Designing a nanobody against antibiotic biosynthesis monooxygenase

Our target is an antibiotic biosynthesis monooxygenase: MSQYIAMNRFLVIPENEEAFQKRWLDREVLLKTVPGFVSFQFLKGPEKEGARLYASHTVWDSYDAFVAWTQSEQFRQAHAGAGQGRALTAGPPVFEGFSVLQNVTV

Our starting nanobody is: QVQLQESGGGLVQAGGSLRLSCAASGSTFPNNLNGWYRQAPGKQRELVAVILDGKTKYADSVKGRFTISRDNAKNTVYLQMDSLRPEDTAVYYCNAVDLNFDGDNYWGQGTQVTVSS

Predicted structure:
Amino acid sequence: MSQYIAMNRFLVIPENEEAFQKRWLDREVLLKTVPGFVSFQFLKGPEKEGARLYASHTVWDSYDAFVAWTQSEQFRQAHAGAGQGRALTAGPPVFEGFSVLQNVTV
Amino acid sequence: QVQLQESGGGLVQAGGSLRLSCAASGSTFPNNLNGWYRQAPGKQRELVAVILDGKTKYADSVKGRFTISRDNAKNTVYLQMDSLRPEDTAVYYCNAVDLNFDGDNYWGQGTQVTVSS
């Protein structure tokens, strides 16, 4: 089974960037205890049209592991305060899922 | 604020077919992870099928017999169940996970499927 990457993309206006970064960087990361979790990165991207792109980038051993994560207690706990973070973004986040076709490492 | 309404359950003889429907209201997003789960008496709820952006997953016990699909225009998820067996008897639940930021997990009330031998 190929690895699966789950990305959420957030648009954040400059006035909210400091608070948005703090909320994300100060949170407890529950993913380390989830079966099939590989890695997580929180990414700061370019600014376009008055908003900066941020992304969460999560790598799973498989699509099946990602599906199981969405039904886990850790998922529910991680999303318990999600509405507060939503107030800082310009609209809802956008989810994109990817099947990994090639993985090259050192 | 997603509401899920299942329909199409009932009593069917082994070898028969049923099509379950799950209509969603209050959501216009095609990016929900949609699924069907089932729970037989005395057993844990188990995954039957899920679909996200055309990518599917099936329980081994239903592969080749069940097909999940989604009609985005009708905001409806289907489970076509063919070659039904008595062990498929369960309450079937529709599920939607909003994969955008808040990750809300929504369940229908369930529909009974009973397969007689």

The site combines helical target residues, including Y63, D64, F66, V67, T70, Q71, F75 and H79, with strand residues such as Y4 and F95 and nearby loops. Every structure and binding verdict here is a prediction from a modeled interface, not a measurement. Numbering runs sequentially along each chain, without an antibody scheme. We compare each candidate with the parent, the best design so far. Changes are always in the nanobody, and the residues they touch belong to the target.

1. We begin with V50A, L52F, N95S and N105G. In CDR2, V50 rests on target V67 and L52 on target F95; in CDR3, N95 and N105 both hydrogen-bond to Q71. The candidate is predicted to bind far worse. It has no reliable placement, so we can only suspect the loss of polar partners or crowding at position 52.

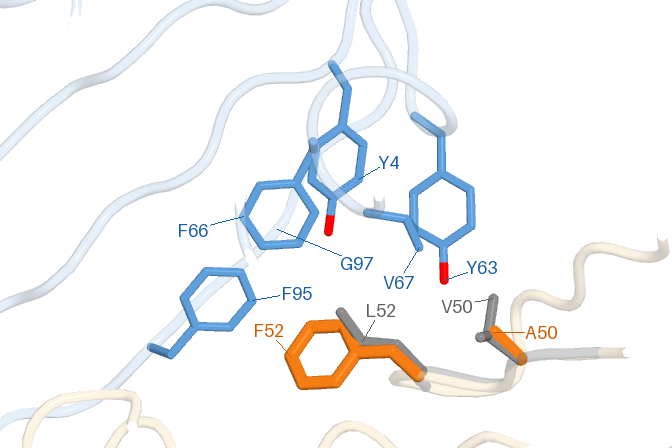
L52F and V50A laid onto the parent's pose near target Y63, V67 and F95, with old side chains gray, new ones orange and target residues blue. Only one of the repeated predictions is pictured each time, with dashes for its possible hydrogen bonds; the description keeps to bonds found in a majority of the models.

2. Next is K55Y alone, at a CDR2 lysine lying against target Y63. The change is predicted to weaken binding. Tyrosine still touches Y63, so the contacts do not explain the result; perhaps lysine's flexibility or charge suits this spot.

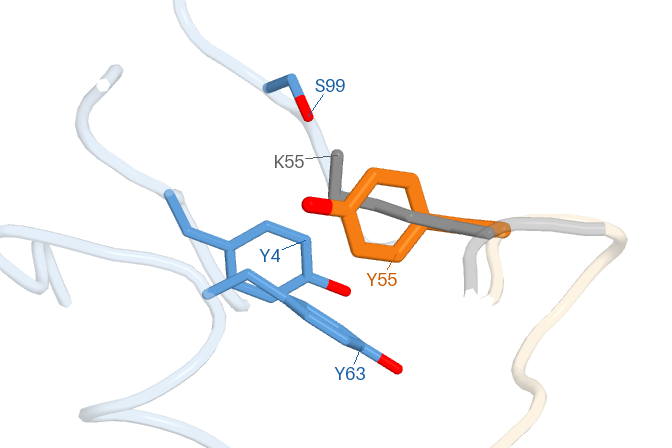
K55Y beside target Y4, Y63 and S99.

3. G103A adds a methyl group in CDR3, where glycine only grazes target F75 and H79. This is expected to help. Alanine sits against both rings, probably filling a small gap, and may also steady the loop. This candidate becomes the parent.

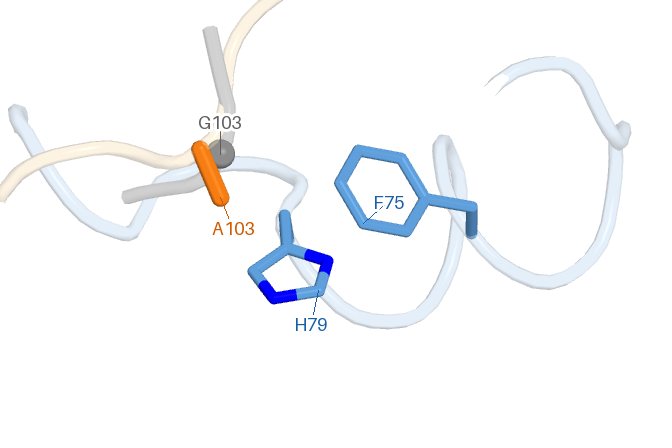
G103A with target F75 and H79.

4. Now take I51D, L52M, K55D and N100S. In this parent, I51 brushes target Y63, L52 touches Y63 and F95, K55 contacts and hydrogen-bonds with Y63, and N100 bonds to the F95 backbone. The set is computed to be strongly unfavorable. No convincing complex emerges. Two new negative charges near an aromatic patch are plausible culprits, though neither is isolated.

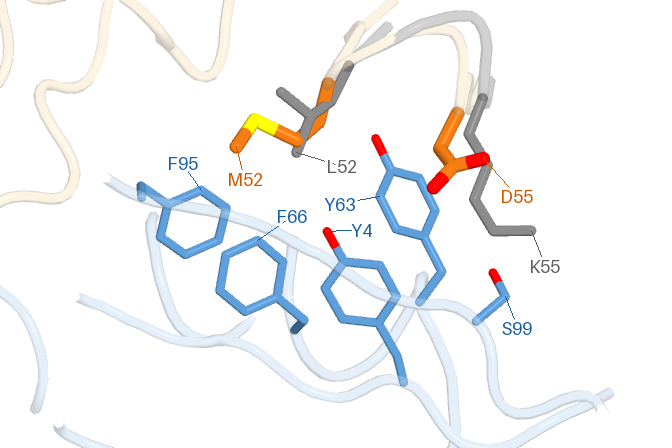
L52M and K55D near target Y63, F66 and F95.

5. Here we combine K55N, K57Y, A103G and N105R. K55 lies on target Y63, K57 forms a salt bridge with D64, A103 meets F75 and H79, and N105 bonds to Q71 and the T70 backbone. Together they are predicted to be deleterious. N55 keeps the Y63 contacts, Y57 trades the salt bridge for contact with D64 and V67, and R105 bonds to the T70 and S72 backbones. Glycine largely gives up the two rings, which likely contributes, given candidate 3.

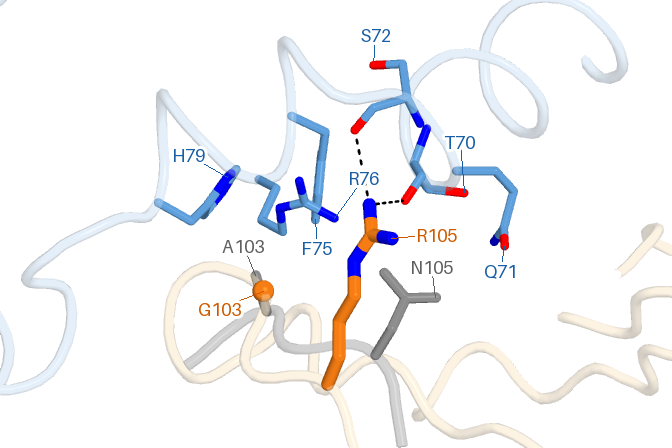
N105R and A103G beside target T70, Q71, S72, F75 and H79.

6. L33H and K55M replace a CDR1 leucine resting on target T70 and the lysine on Y63. The pair is expected to hurt badly. M55 holds Y63 and reaches Y4, but H33 only skims T70 and Q71, and nanobody N100 loses its bond to the F95 backbone. A polar ring may fit poorly at 33, although methionine could share the blame.

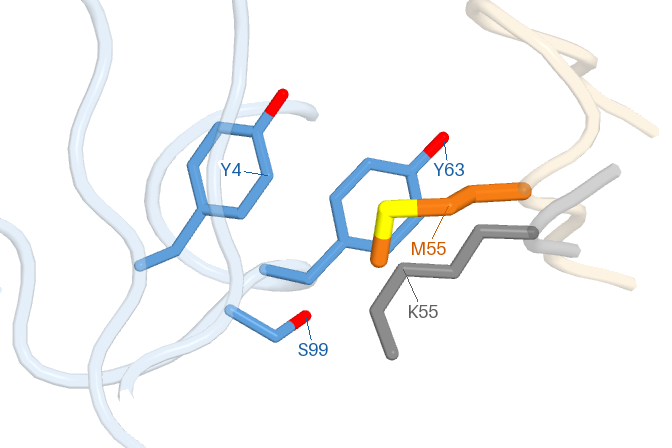
K55M with target Y4, Y63 and S99.

7. Consider K55G, K57Y, V97L and A103G. The lysines engage target Y63 and D64, while in CDR3 V97 touches T70 and F75, and A103 touches F75 and H79. Predicted binding is much worse. The model cannot settle on a pose. Two new glycines remove contacting side chains and may loosen both loops.

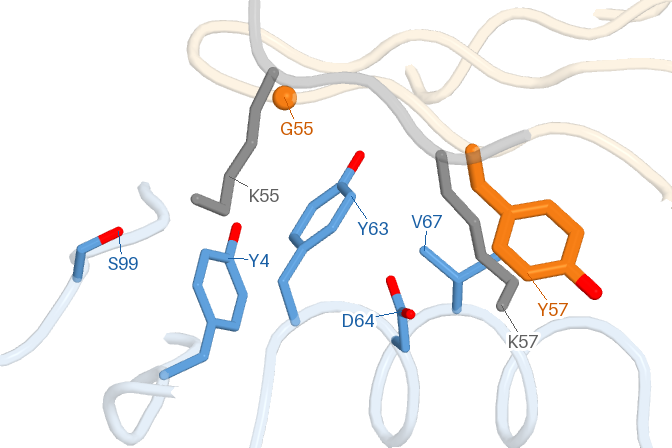
K57Y and K55G near target Y63, D64 and V67.

8. L52F now appears by itself, at the leucine touching target Y63 and F95. It is predicted to weaken binding sharply. With no trustworthy pose, we infer that this aromatic corner is particular about shape and accommodates a rigid ring poorly. This change might also account for candidate 1.

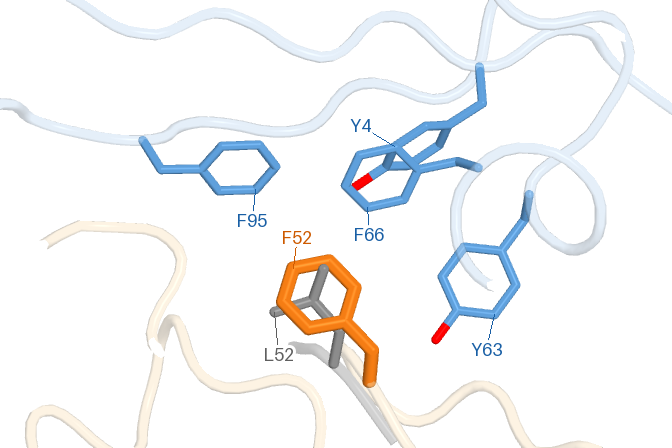
L52F among target Y4, Y63, F66 and F95.

9. We turn to L33I, K55T, V97Y and L99F. The old residues touch, respectively, target T70, Y63, T70 with F75, and F66 with F95. The combination is computed to be highly unfavorable. Its placement is uncertain; two added rings in CDR3 could overfill the interface, but we cannot separate the four changes.

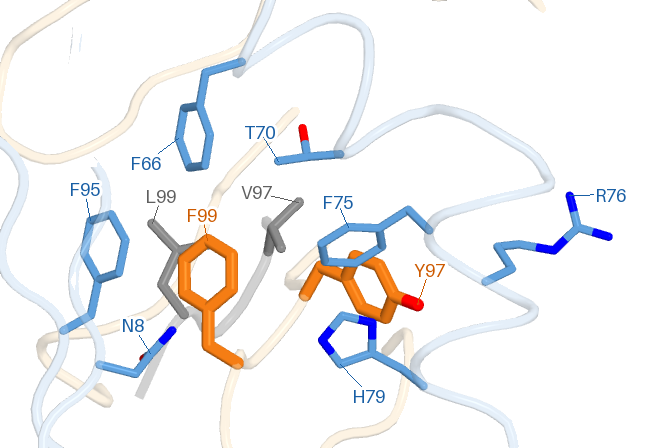
L99F and V97Y near target F66, T70, F75 and F95.

10. This candidate carries L33M, N34M, K57Y and D104V. L33 leans on target T70 and K57 pairs with D64, while N34 and D104 have no lasting target contact. It is predicted to bind worse. M33 keeps T70, Y57 covers D64 and V67, and the other two stay out of contact. Nanobody N105 loses both hydrogen bonds, though framework Y37 gains one to Q71. These contacts point to no clear cause.

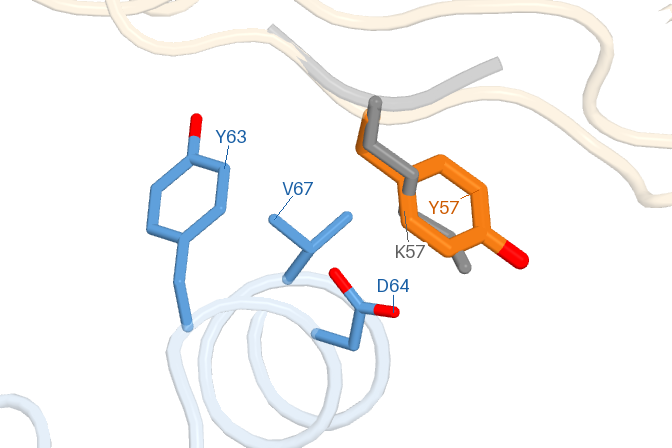
K57Y against target Y63, D64 and V67.

11. Next come L52Y, L99M, F101W and N105Y. Both leucines touch target F95, F101 rests on P92, and N105 bonds to T70 and Q71. The changes are expected to hurt severely. No dependable pose is found. Tyrosine at 52 plausibly repeats phenylalanine's problem, with more bulk added elsewhere.

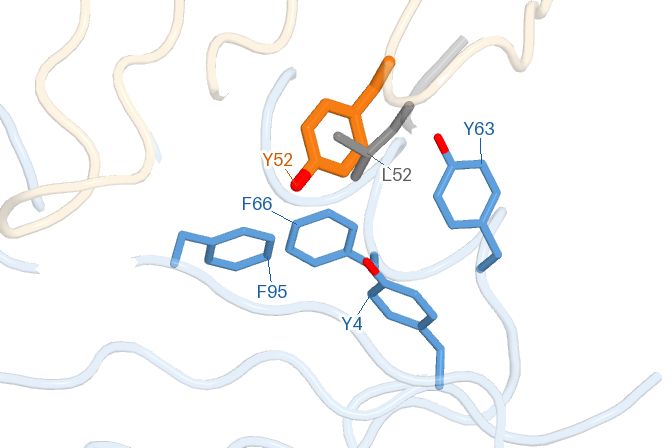
L52Y near target Y63, F66 and F95.

12. Now we try K57Y, V97L, F101G and D104V. K57 pairs with target D64, V97 touches T70 and F75, F101 meets P92, and D104 has no steady partner. This set is predicted to strengthen binding. Y57 spans D64 and V67, L97 retains valine's partners, and G101 only brushes R86 and P93. Framework Y37 and L47 engage Q71, and K55 reaches Y4, while N105 loses its bonds. Candidate 10 shares K57Y and D104V, so the difference may lie in a fuller fit at 97, a freer loop at 101, or leaving 33 and 34 alone. All four changes enter the parent.

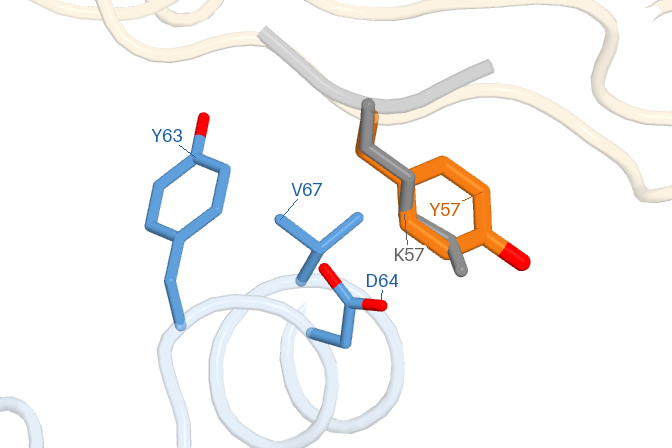
K57Y beside target Y63, D64 and V67.

13. In CDR1, N31Q and L33D alter an asparagine grazing target F95 and the leucine on T70. The pair is predicted to be very deleterious. The complex is too uncertain to read, but burying a carboxylate where leucine sat would probably be costly.

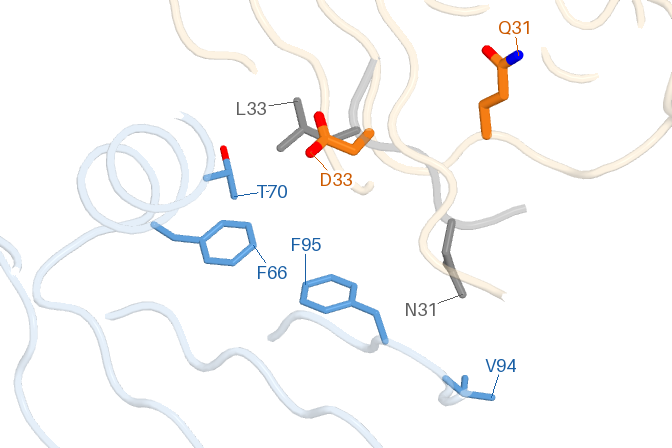
L33D and N31Q laid onto the parent's pose near target F66, T70 and F95.

14. Y57N alone replaces the tyrosine covering target D64 and V67. The candidate is predicted to bind much worse. Asparagine hydrogen-bonds to D64 but leaves V67, and nanobody L47 loses Q71. New backbone bonds appear elsewhere, yet they apparently cannot replace the ring's broad contact with the helix.

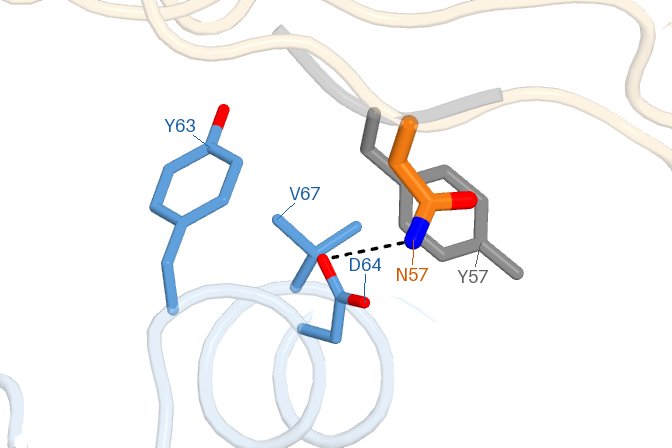
Y57N with target Y63, D64 and V67.

15. L52I and G101R change the leucine on target F95 and the glycine skirting R86 and P93. They are computed to be markedly unfavorable. No credible pose results. Isoleucine branches closer to the backbone and may fit poorly, or arginine may be repelled by target R86.

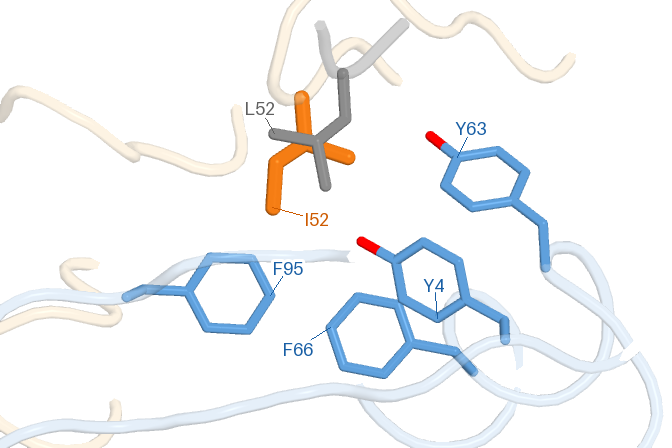
L52I near target Y63, F66 and F95.

16. Take V50L, T56S, Y57N and L97I. V50 touches target V67, T56 grazes Y63, Y57 covers D64 and V67, and L97 meets T70 and F75. We expect these to hurt greatly. L50 shifts to Q71, S56 loses contact, I97 keeps only F75, and N57 again bonds to D64. Uncovering V67 may matter, and Y57N already carries a large predicted penalty alone.

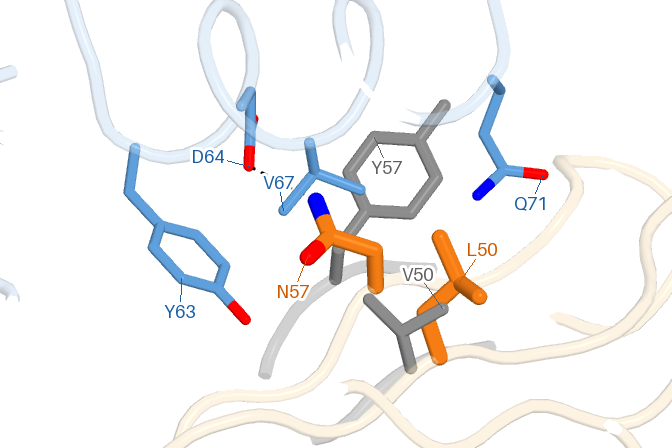
Y57N and V50L beside target D64, V67 and Q71.

17. L33M and N105R replace the leucine on target T70 and an asparagine now without a steady partner. The pair is predicted to be beneficial. M33 reaches F66 as well as T70, and R105 bonds to the T70 backbone, although nanobody D102 loses a salt bridge with R86. Longer, flexible side chains probably supply useful reach. Each appeared earlier in a losing combination, so context seems important, and neither earns sole credit. Both are kept.

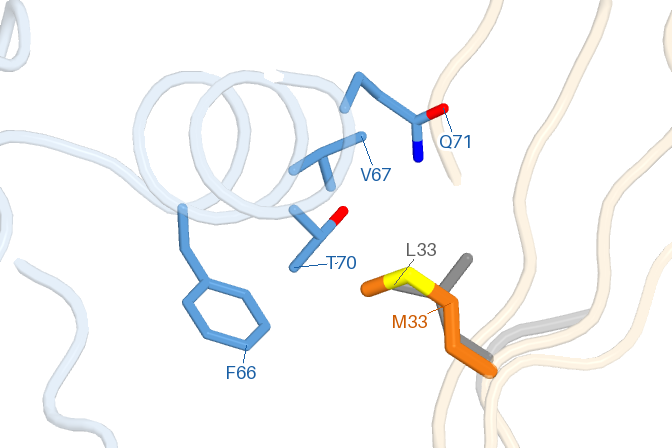
L33M near target F66, V67, T70 and Q71.

Candidate 17 is the best overall, with a confidently modeled interface, and is predicted to bind far better than the start. It carries L33M, K57Y, V97L, F101G, G103A, D104V and N105R: QVQLQESGGGLVQAGGSLRLSCAASGSTFPNNMNGWYRQAPGKQRELVAVILDGKTYYADSVKGRFTISRDNAKNTVYLQMDSLRPEDTAVYYCNALDLNGDAVRYWGQGTQVTVSS

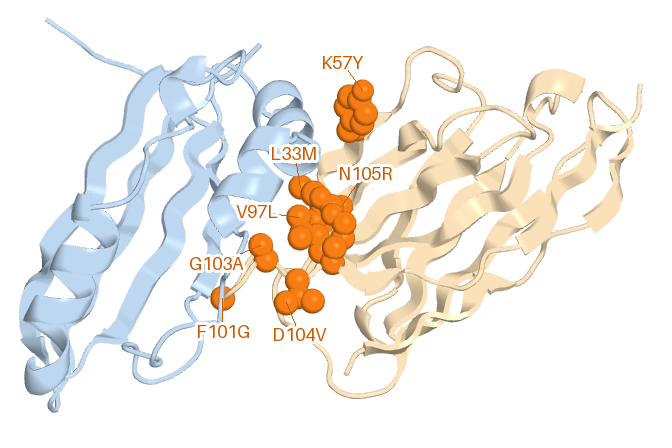
The final complex, target pale blue and nanobody pale orange, with side chains that differ from the start as orange spheres.

So what does this target want? The predictions favor nonpolar coverage of its helical face: nanobody M33 on F66 and T70, V50 on V67, Y57 across D64 and V67, L97 on T70 and F75, and a small A103 against F75 and H79. Beside that face, nanobody L52 and L99 meet target F95, and K55 lies along Y4 and Y63. Hydrogen bonds complete the modeled interface, from nanobody N31 and N100 to the F95 backbone, Y37 to Q71, and R105 to the T70 backbone.

The single changes give the firmest guidance: the predictions favor alanine over glycine at 103, leucine over phenylalanine at 52, lysine over tyrosine at 55, and tyrosine over asparagine at 57. More tentatively, since these come from combinations, they argue against polar residues at 33, added rings at 97 and 99, and any other replacement tried at 52 or 55.